The binder covers a patch of the Nocardioides Fe-S cluster assembly protein HesB made of a helix, the loop after it and several strands. Hydrophobic side chains from the helix and strands lie together, with charged residues around them. Every structure and binding outcome here comes from computation, not measurement.

Target: MLTMTENARDILRKIPDQPDQPAGAGLRIARSRGSRSTFTTALADAPRRGDEIVDHDGARVFLGPVAARRFTDARLDARTDVVGRIQFVVKHGS

Starting antibody Fv: VH: EVQLVQSGAELKKPGESLKISCKASGYDFDLYTIVWVRQMPGEGLEWMGSINPAESITRYSLSFEGRVTFSVDKSTTTAYLQWSSLKVSDSAIYYCAREPAIPSPENKFQPWGQGTLVTVSS VL: DIVMTQSPSSLSASVGDRVTITCRASQSISSFLNWYQQKPGKAPKVLIYAASSLQSGIPSRFSGSGSGSHFTLTISSLQPEDFATYYCQEYFSLYPSTFGQGTKVEIK

This is the structural model for those sequences.
């Protein structure tokens, strides 16, 4: 099961409360088109058909089928990069 | 309502300092960056840079690095643009705008502040 | 940095005309392009985001198309309130966001 750090949960919980975001919005993690090993993370208005939904107290993550298999026992964190963007990262095995 | 409200017009002399403000309301200040845009008289829009309010991480256009300073006050949800020594060539309208901090395929600058006219003359 | 070039720099048109404005990027930016409208004395507002998506509240006579490095804003039937300056803006990746130089649409 995918887990989330408190920082990731705190950020993701706020997304559906923003005035210009849909109430069903969350973070989608899926395999990049044309790649076997690269995954994308981006905001999504809703899950796509076949996504696994992980919801920790209103913090929503939509896992595409490959991501759902790949990130069993993984941990989602959020951090701000050097240019001020909030990036989500998935870490294995801890 | 999501709003950015900027401070009023400024009339300054070369060499003076200036700090103008952009008050944000109606949204979670930490989820978005504040972007500064210059528009010189009769000219187009020019990206100056941005500031992430949560950690005060700044990014400056090469044209503006070392010329201006961005800052925020999280307790008042206000962003600031500051010059230490104005030049006549700094005469322009300065806009703040909001941009998502979380990557999104629908990234855009919305809303914009109403603009602050800065006039620098001897 | 990515260079955004708009054409034409200005045009004159009559109410009811079809107007087309183009924007070219110096490298591929996928569909990470916005169009803004600015009237004199006012802040810009977004018309089109993600190259072709119409912003809520914007009339359907505005449309955007293109991907990669060539993009088009079209006004299907120009109205009196559409006389303004139009800007494209790229937001590709971590590069500084850049605007085209603008296209002024004037009354003929």
């Amino acid at each position: 099961m995918l887990t989330m750090t408190e920082n990731a949960r705190d950020i993701l919980r706020k997304i559906p409360d923003q005035p210009d975001q849909p109430a069903g919005a969350g973070l989608r993690i899926a395999r990049s088109r044309g790649s076997r090993s690269t995954f994308t993370t981006a905001l999504a208005d809703a899950p796509r058909r076949g996504d696994e939904i992980v919801d920790h107290d209103g913090a929503r993550v939509f896992l595409g089928p490959v991501a759902a298999r790949r990130f069993t026992d993984a941990r989602l964190d959020a951090r701000t990069d050097v240019v001020g963007r909030i990036q989500f990262v998935v870490k294995h095995g801890s | 309502e999501v709003q950015l409200v900027q401070s009023g017009a400024e009339l300054k002399k070369p060499g003076e300092s200036l700090k103008i403000s952009c008050k944000a309301s109606g949204y979670d200040f930490d989820l978005y960056t504040i972007v500064w845009v210059r528009q010189m008289p009769g000219e187009g829009l020019e990206w100056m840079g941005s500031i992430n309010p949560a950690e005060s991480i700044t990014r400056y256009s090469l044209s503006f690095e070392g010329r201006v300073t961005f800052s925020v006050d999280k307790s008042t949800t206000t962003a600031y643009l500051q010059w230490s020594s104005l030049k006549v060539s700094d005469s322009a309208i300065y806009y703040c705008a909001r941009e998502p901090a979380i990557p999104s395929p629908e990234n855009k600058f919305q809303p914009w502040g109403q603009g602050t006219l800065v006039t620098v003359s001897s | 940095d990515i260079v955004m070039t708009q054409s034409p720099s200005s045009l004159s048109a009559s109410v009811g005309d079809r107007v087309t404005i183009t924007c070219r990027a110096s490298q591929s930016i996928s569909s990470f392009l916005n169009w803004y409208q600015q009237k004199p004395g006012k802040a810009p507002k977004v018309l089109i985001y993600a190259a072709s998506s119409l912003q809520s509240g914007i009339p359907s006579r505005f449309s955007g198309s293109g991907s990669g490095s060539h993009f088009t804003l079209t006004i299907s039937s120009l109205q009196p309130e559409d006389f303004a300056t139009y800007y494209c803006q790229e937001y590709f990746s971590l590069y500084p966001s850049t605007f085209g130089q603008g296209t002024k649409v004037e009354i003929k």

HC and LC mark the heavy and light chains, each numbered sequentially; residues without a chain label belong to the target. Each design is compared with the parent, the best design up to that point.

## Design 1: HC T33->N/E106->N

HC T33, in CDR-H1, only grazes G84, while HC E106, in CDR-H3, sits near the similarly charged D45. With both swaps, the binder is predicted to outperform the start and becomes the parent. HC N33 hydrogen-bonds to the G84 backbone, and neutral HC N106 just brushes D45. Either the added bond or the relief of repulsion could be responsible.

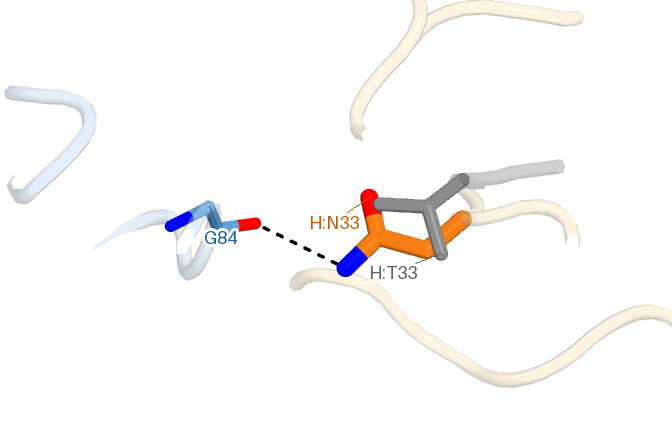
HC T33->N beside G84, with the old side chain gray, the new one orange and target residues blue. These views use one predicted model apiece and draw its polar contacts as dashes; the text follows the consensus of the predictions, so the two can differ.

## Design 2: HC D28->A/I102->P

HC D28 lies against K14, forms a salt bridge with it and makes a backbone hydrogen bond to Q18. HC I102, in CDR-H3, nestles among I15, L43, I86 and F88. Once these swaps are introduced, predicted binding weakens, so the parent stays. HC A28 keeps only the backbone bond, and HC P102 reaches only L43 and I86. HC D30 takes over the K14 salt bridge, so poorer hydrophobic packing may matter more, though the swaps are not separated.

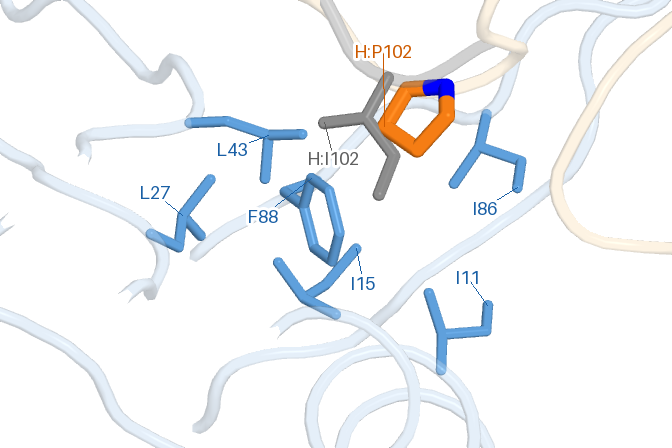
HC I102->P among I15, L43, I86 and F88.

## Design 3: HC I102->K

Here the isoleucine in that hydrophobic cluster changes alone. The variant is expected to bind far worse and is dropped. It cannot be placed reliably on the target, so its contacts are unknown. Burying a charge among nonpolar side chains is usually costly, which is the likely explanation.

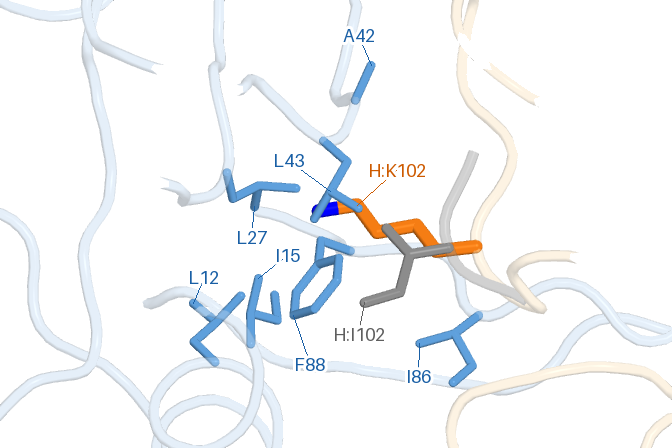
HC I102->K overlaid on the parent's pose, near I15, L43, I86 and F88.

## Design 4: HC N33->T/S104->T

HC N33 bonds to the G84 backbone, and HC S104, in CDR-H3, skims A42 and L43. Modelled binding resembles that of the parent, which is kept. HC T33 gives up the hydrogen bond, while HC T104 settles against L43. A loss and a gain may cancel, or both may be minor.

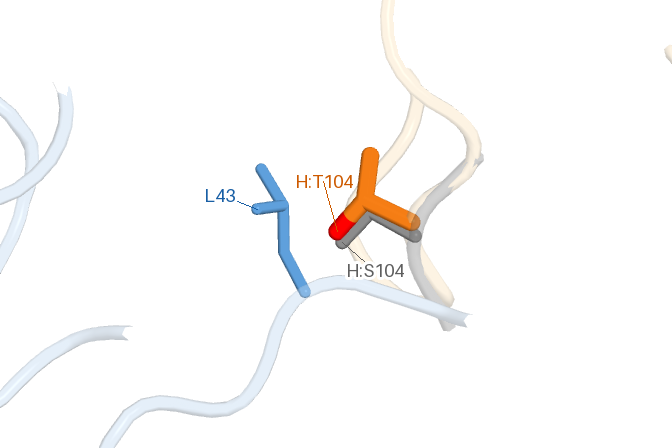
HC S104->T beside L43.

## Design 5: HC Y27->Q

HC Y27, in CDR-H1, makes only glancing contact with Q18 and P19. The predicted interaction loses much of its strength, and the swap is discarded. HC Q27 merely brushes D17. The HC D28 backbone bond to Q18 and the HC I102 contact with I15 disappear, although HC D30 pairs with K14 and HC P103 meets R85. The aromatic ring may support the shape of CDR-H1, a role its few target contacts would not reveal.

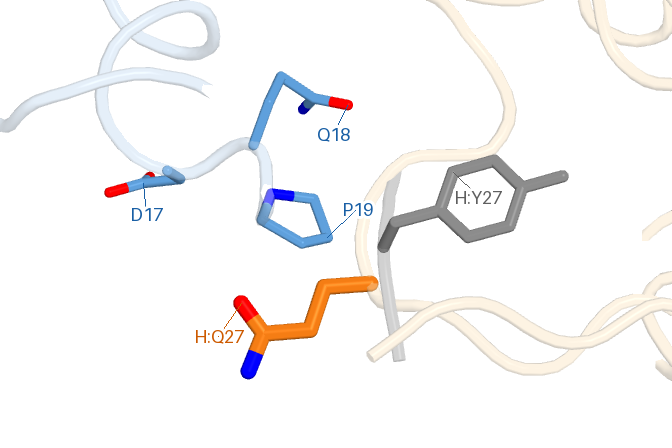
HC Y27->Q near D17, Q18 and P19.

## Design 6: HC N33->K/I102->Y

These swaps replace the asparagine bonded to G84 and the isoleucine in the hydrophobic cluster. The binder is predicted to underperform the parent by a wide margin, and neither is kept. The binder shifts on the target. HC Y102 touches I15 and L43 and hydrogen-bonds to Q21, but misses I86 and F88, while HC K33 only skirts V83, G84 and R85. An oversized ring, a positive charge near R85, or both could be at fault.

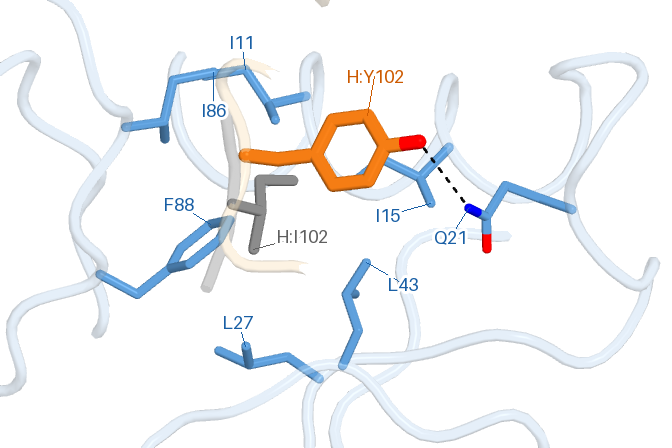
HC I102->Y with I15, Q21, L43, I86 and F88.

## Design 7: HC N33->L

Leucine replaces the amide that bonds to the G84 backbone. Once it is introduced, the design becomes a tighter binder in the prediction, and the new parent. HC L33 rests against R85, which also gains a salt bridge from HC E99 and a hydrogen bond from the HC P100 backbone; HC D28 stops packing against K14. Arginine has a long hydrocarbon stem, and leucine may steady it so that its charged tip meets these partners.

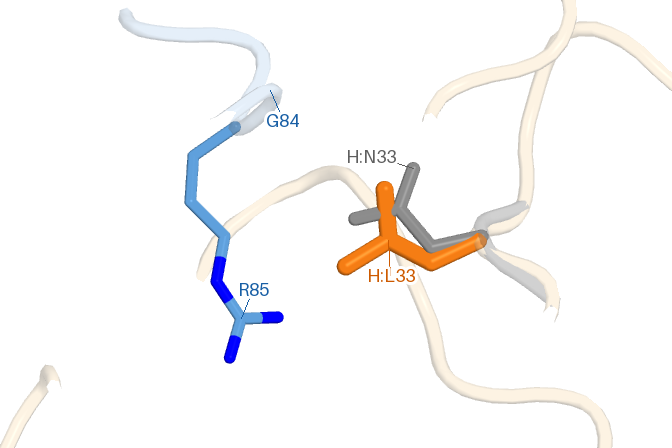
HC N33->L beside G84 and R85.

## Design 8: HC R59->S

HC R59, in CDR-H2, leans on V83. The variant is computed to bind about as well as the parent and is not adopted. HC S59 still touches V83, suggesting that this contact needs neither arginine's length nor its charge.

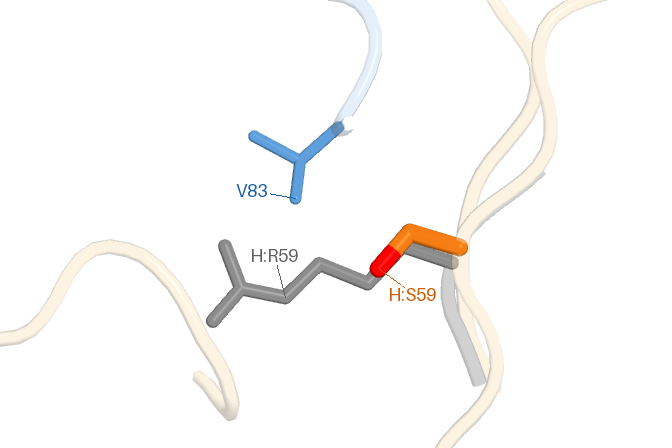
HC R59->S beside V83.

## Design 9: HC E99->R

HC E99, in CDR-H3, forms the salt bridge with R85. Predicted binding by the variant trails that of the parent, so glutamate stays. HC R99 puts a positive charge next to R85, and both HC L33 and HC P100 lose their hold on that residue. Repulsion probably unsettles the whole group, outweighing a new hydrogen bond from HC Y32 to D20.

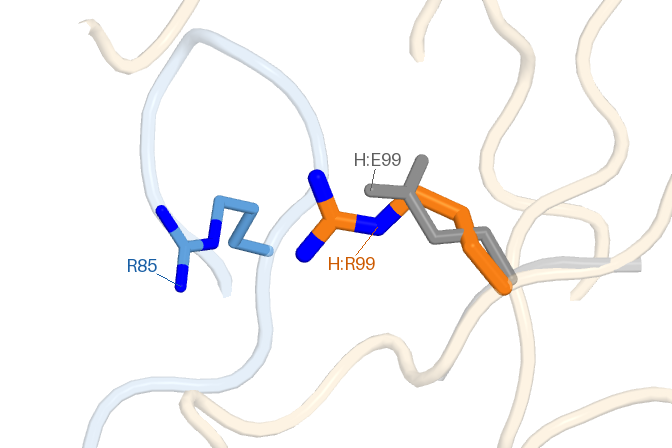
HC E99->R beside R85.

## Design 10: HC I102->V

This swap trims one carbon from the side chain touching I15, L43, I86 and F88. The modelled interaction keeps its strength, and the parent is unchanged. HC V102 no longer reaches I15 but retains the other three. A compact, branched hydrophobic side chain seems sufficient.

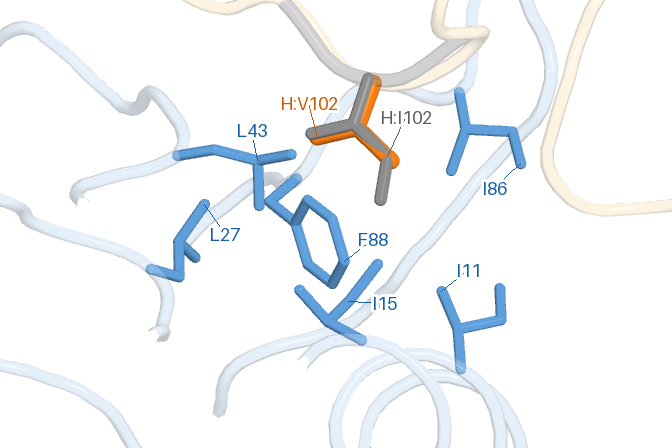
HC I102->V among I15, L43, I86 and F88.

## Design 11: HC G26->R

HC G26, in CDR-H1, hardly meets P19. With arginine there, the binder is predicted to perform like the parent, which remains in place. HC R26 is just as loosely engaged with P19, so the added side chain probably points into solvent.

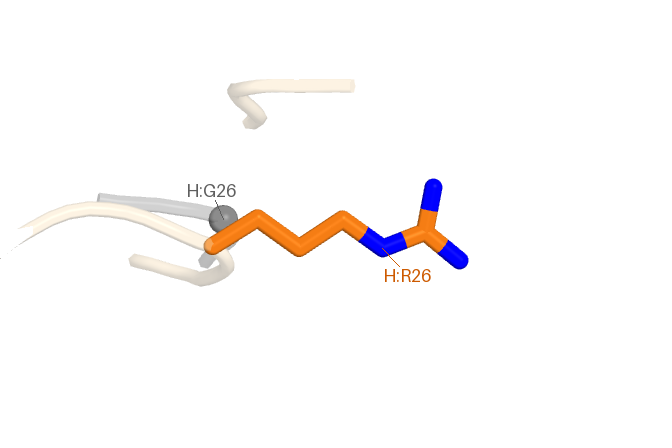
HC G26->R, with no target residue near enough to be drawn.

## Design 12: HC R98->K/S104->T

HC R98, at the base of CDR-H3, forms a salt bridge with D20, and HC S104 now lies against L43. Once both swaps are made, predicted binding tightens, and this becomes the parent. HC K98 and HC T104 keep those contacts, while HC Y32 newly presses against D20 and hydrogen-bonds to it. Lysine's smaller tip may leave room for the tyrosine, and threonine's methyl may suit L43, but neither swap is tested alone.

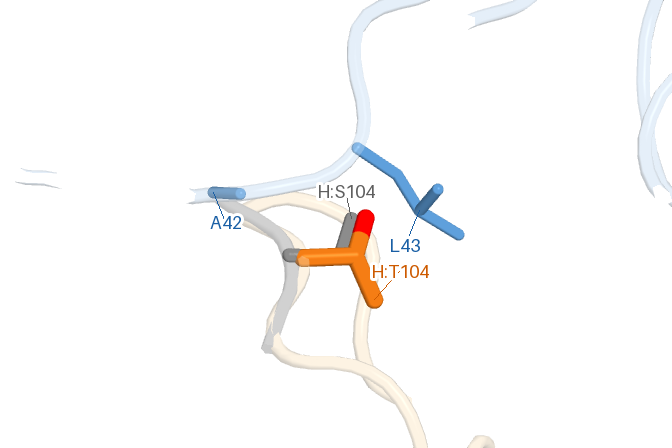
HC S104->T beside A42 and L43.

## Design 13: HC L31->I

HC L31, in CDR-H1, sits against K14 and Q18. The isoleucine variant is expected to bind about the same and is not carried forward. HC I31 keeps both contacts and adds I86, and HC D28 regains K14. The two isomers apparently serve equally well, so extra contacts need not mean a better design.

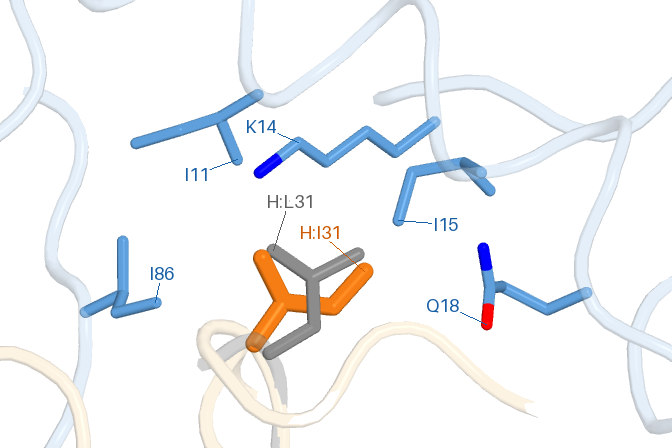
HC L31->I near K14, Q18 and I86.

## Design 14: HC I102->V

Valine is tried again on the current parent, where HC I102 still touches I15, L43, I86 and F88. Computed binding resembles that of the parent, and isoleucine stays. The I15 contact again disappears, while HC P103 picks up A42 and F88. Reaching I15 from this position appears optional.

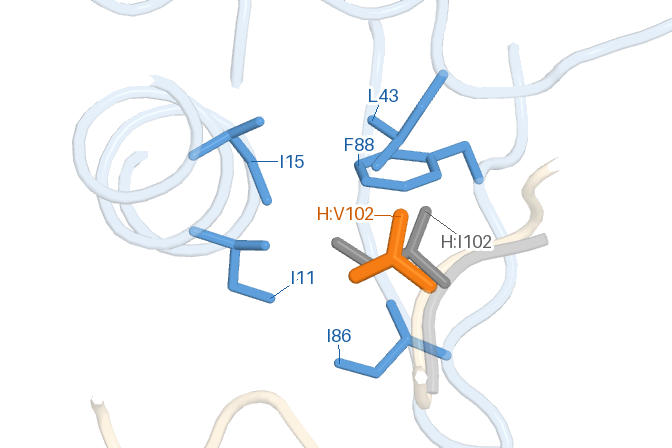
HC I102->V with I15, L43, I86 and F88.

## Design 15: HC T104->L

HC T104 rests against L43. With leucine in its place, the predicted interaction loses a great deal of strength, and the swap is rejected. HC L104 still meets L43. HC Y32 stops packing against D20, while HC Y27 gains P19 and HC D28 gains K14. These changes do not explain so large a drop; the position may need a small side chain or the hydroxyl that serine and threonine share.

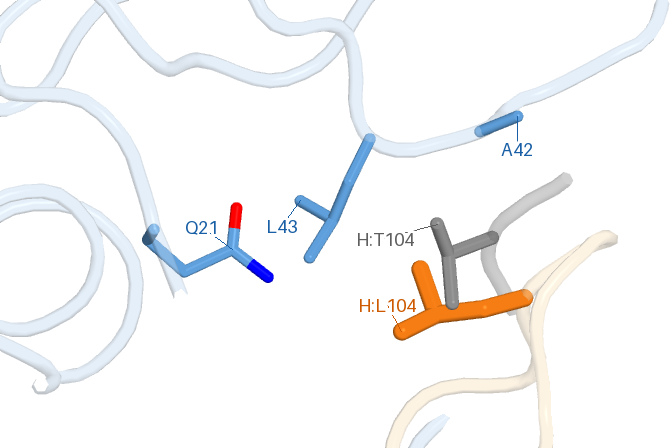
HC T104->L near Q21, A42 and L43.

## What the predictions favor

The best overall is design 12, which carries HC T33->L/R98->K/S104->T/E106->N and is predicted, in a confidently modelled complex, to bind far better than the start.

Final sequence: VH: EVQLVQSGAELKKPGESLKISCKASGYDFDLYLIVWVRQMPGEGLEWMGSINPAESITRYSLSFEGRVTFSVDKSTTTAYLQWSSLKVSDSAIYYCAKEPAIPTPNNKFQPWGQGTLVTVSS VL: DIVMTQSPSSLSASVGDRVTITCRASQSISSFLNWYQQKPGKAPKVLIYAASSLQSGIPSRFSGSGSGSHFTLTISSLQPEDFATYYCQEYFSLYPSTFGQGTKVEIK

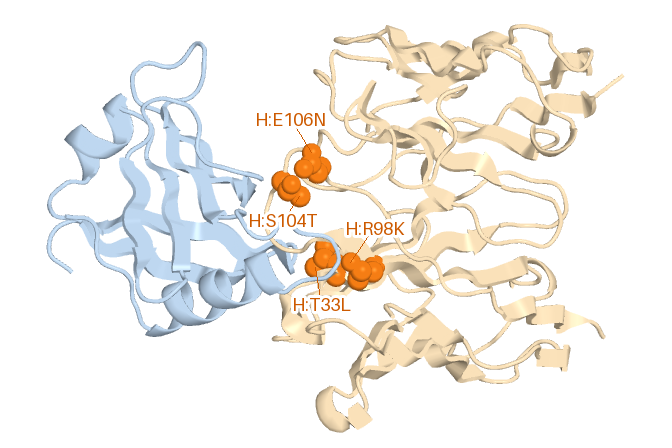
The final complex, with the target pale blue, the binder pale orange and side chains that differ from the start as orange spheres.

The heavy chain carries almost the whole interface, with LC Y95 adding a contact to V83. The predictions favor isoleucine or valine at HC 102, against L43, I86 and F88. On either side, HC A101 and HC P103 make backbone hydrogen bonds with I86 and L43.

Around this core, R85 is best served by leucine at HC 33 and an acid at HC 99, and D20 by lysine at HC 98 alongside HC Y32. Tyrosine is favored at HC 27, a small hydroxyl-bearing residue at HC 104, and possibly a neutral one at HC 106 near D45. HC 26, 31 and 59 tolerate the swaps tried.

The predictions argue against a charge at HC 102, a positive residue facing R85, glutamine at HC 27 and leucine at HC 104. Proline and tyrosine at HC 102 also look unfavorable, though each appears only with a second swap.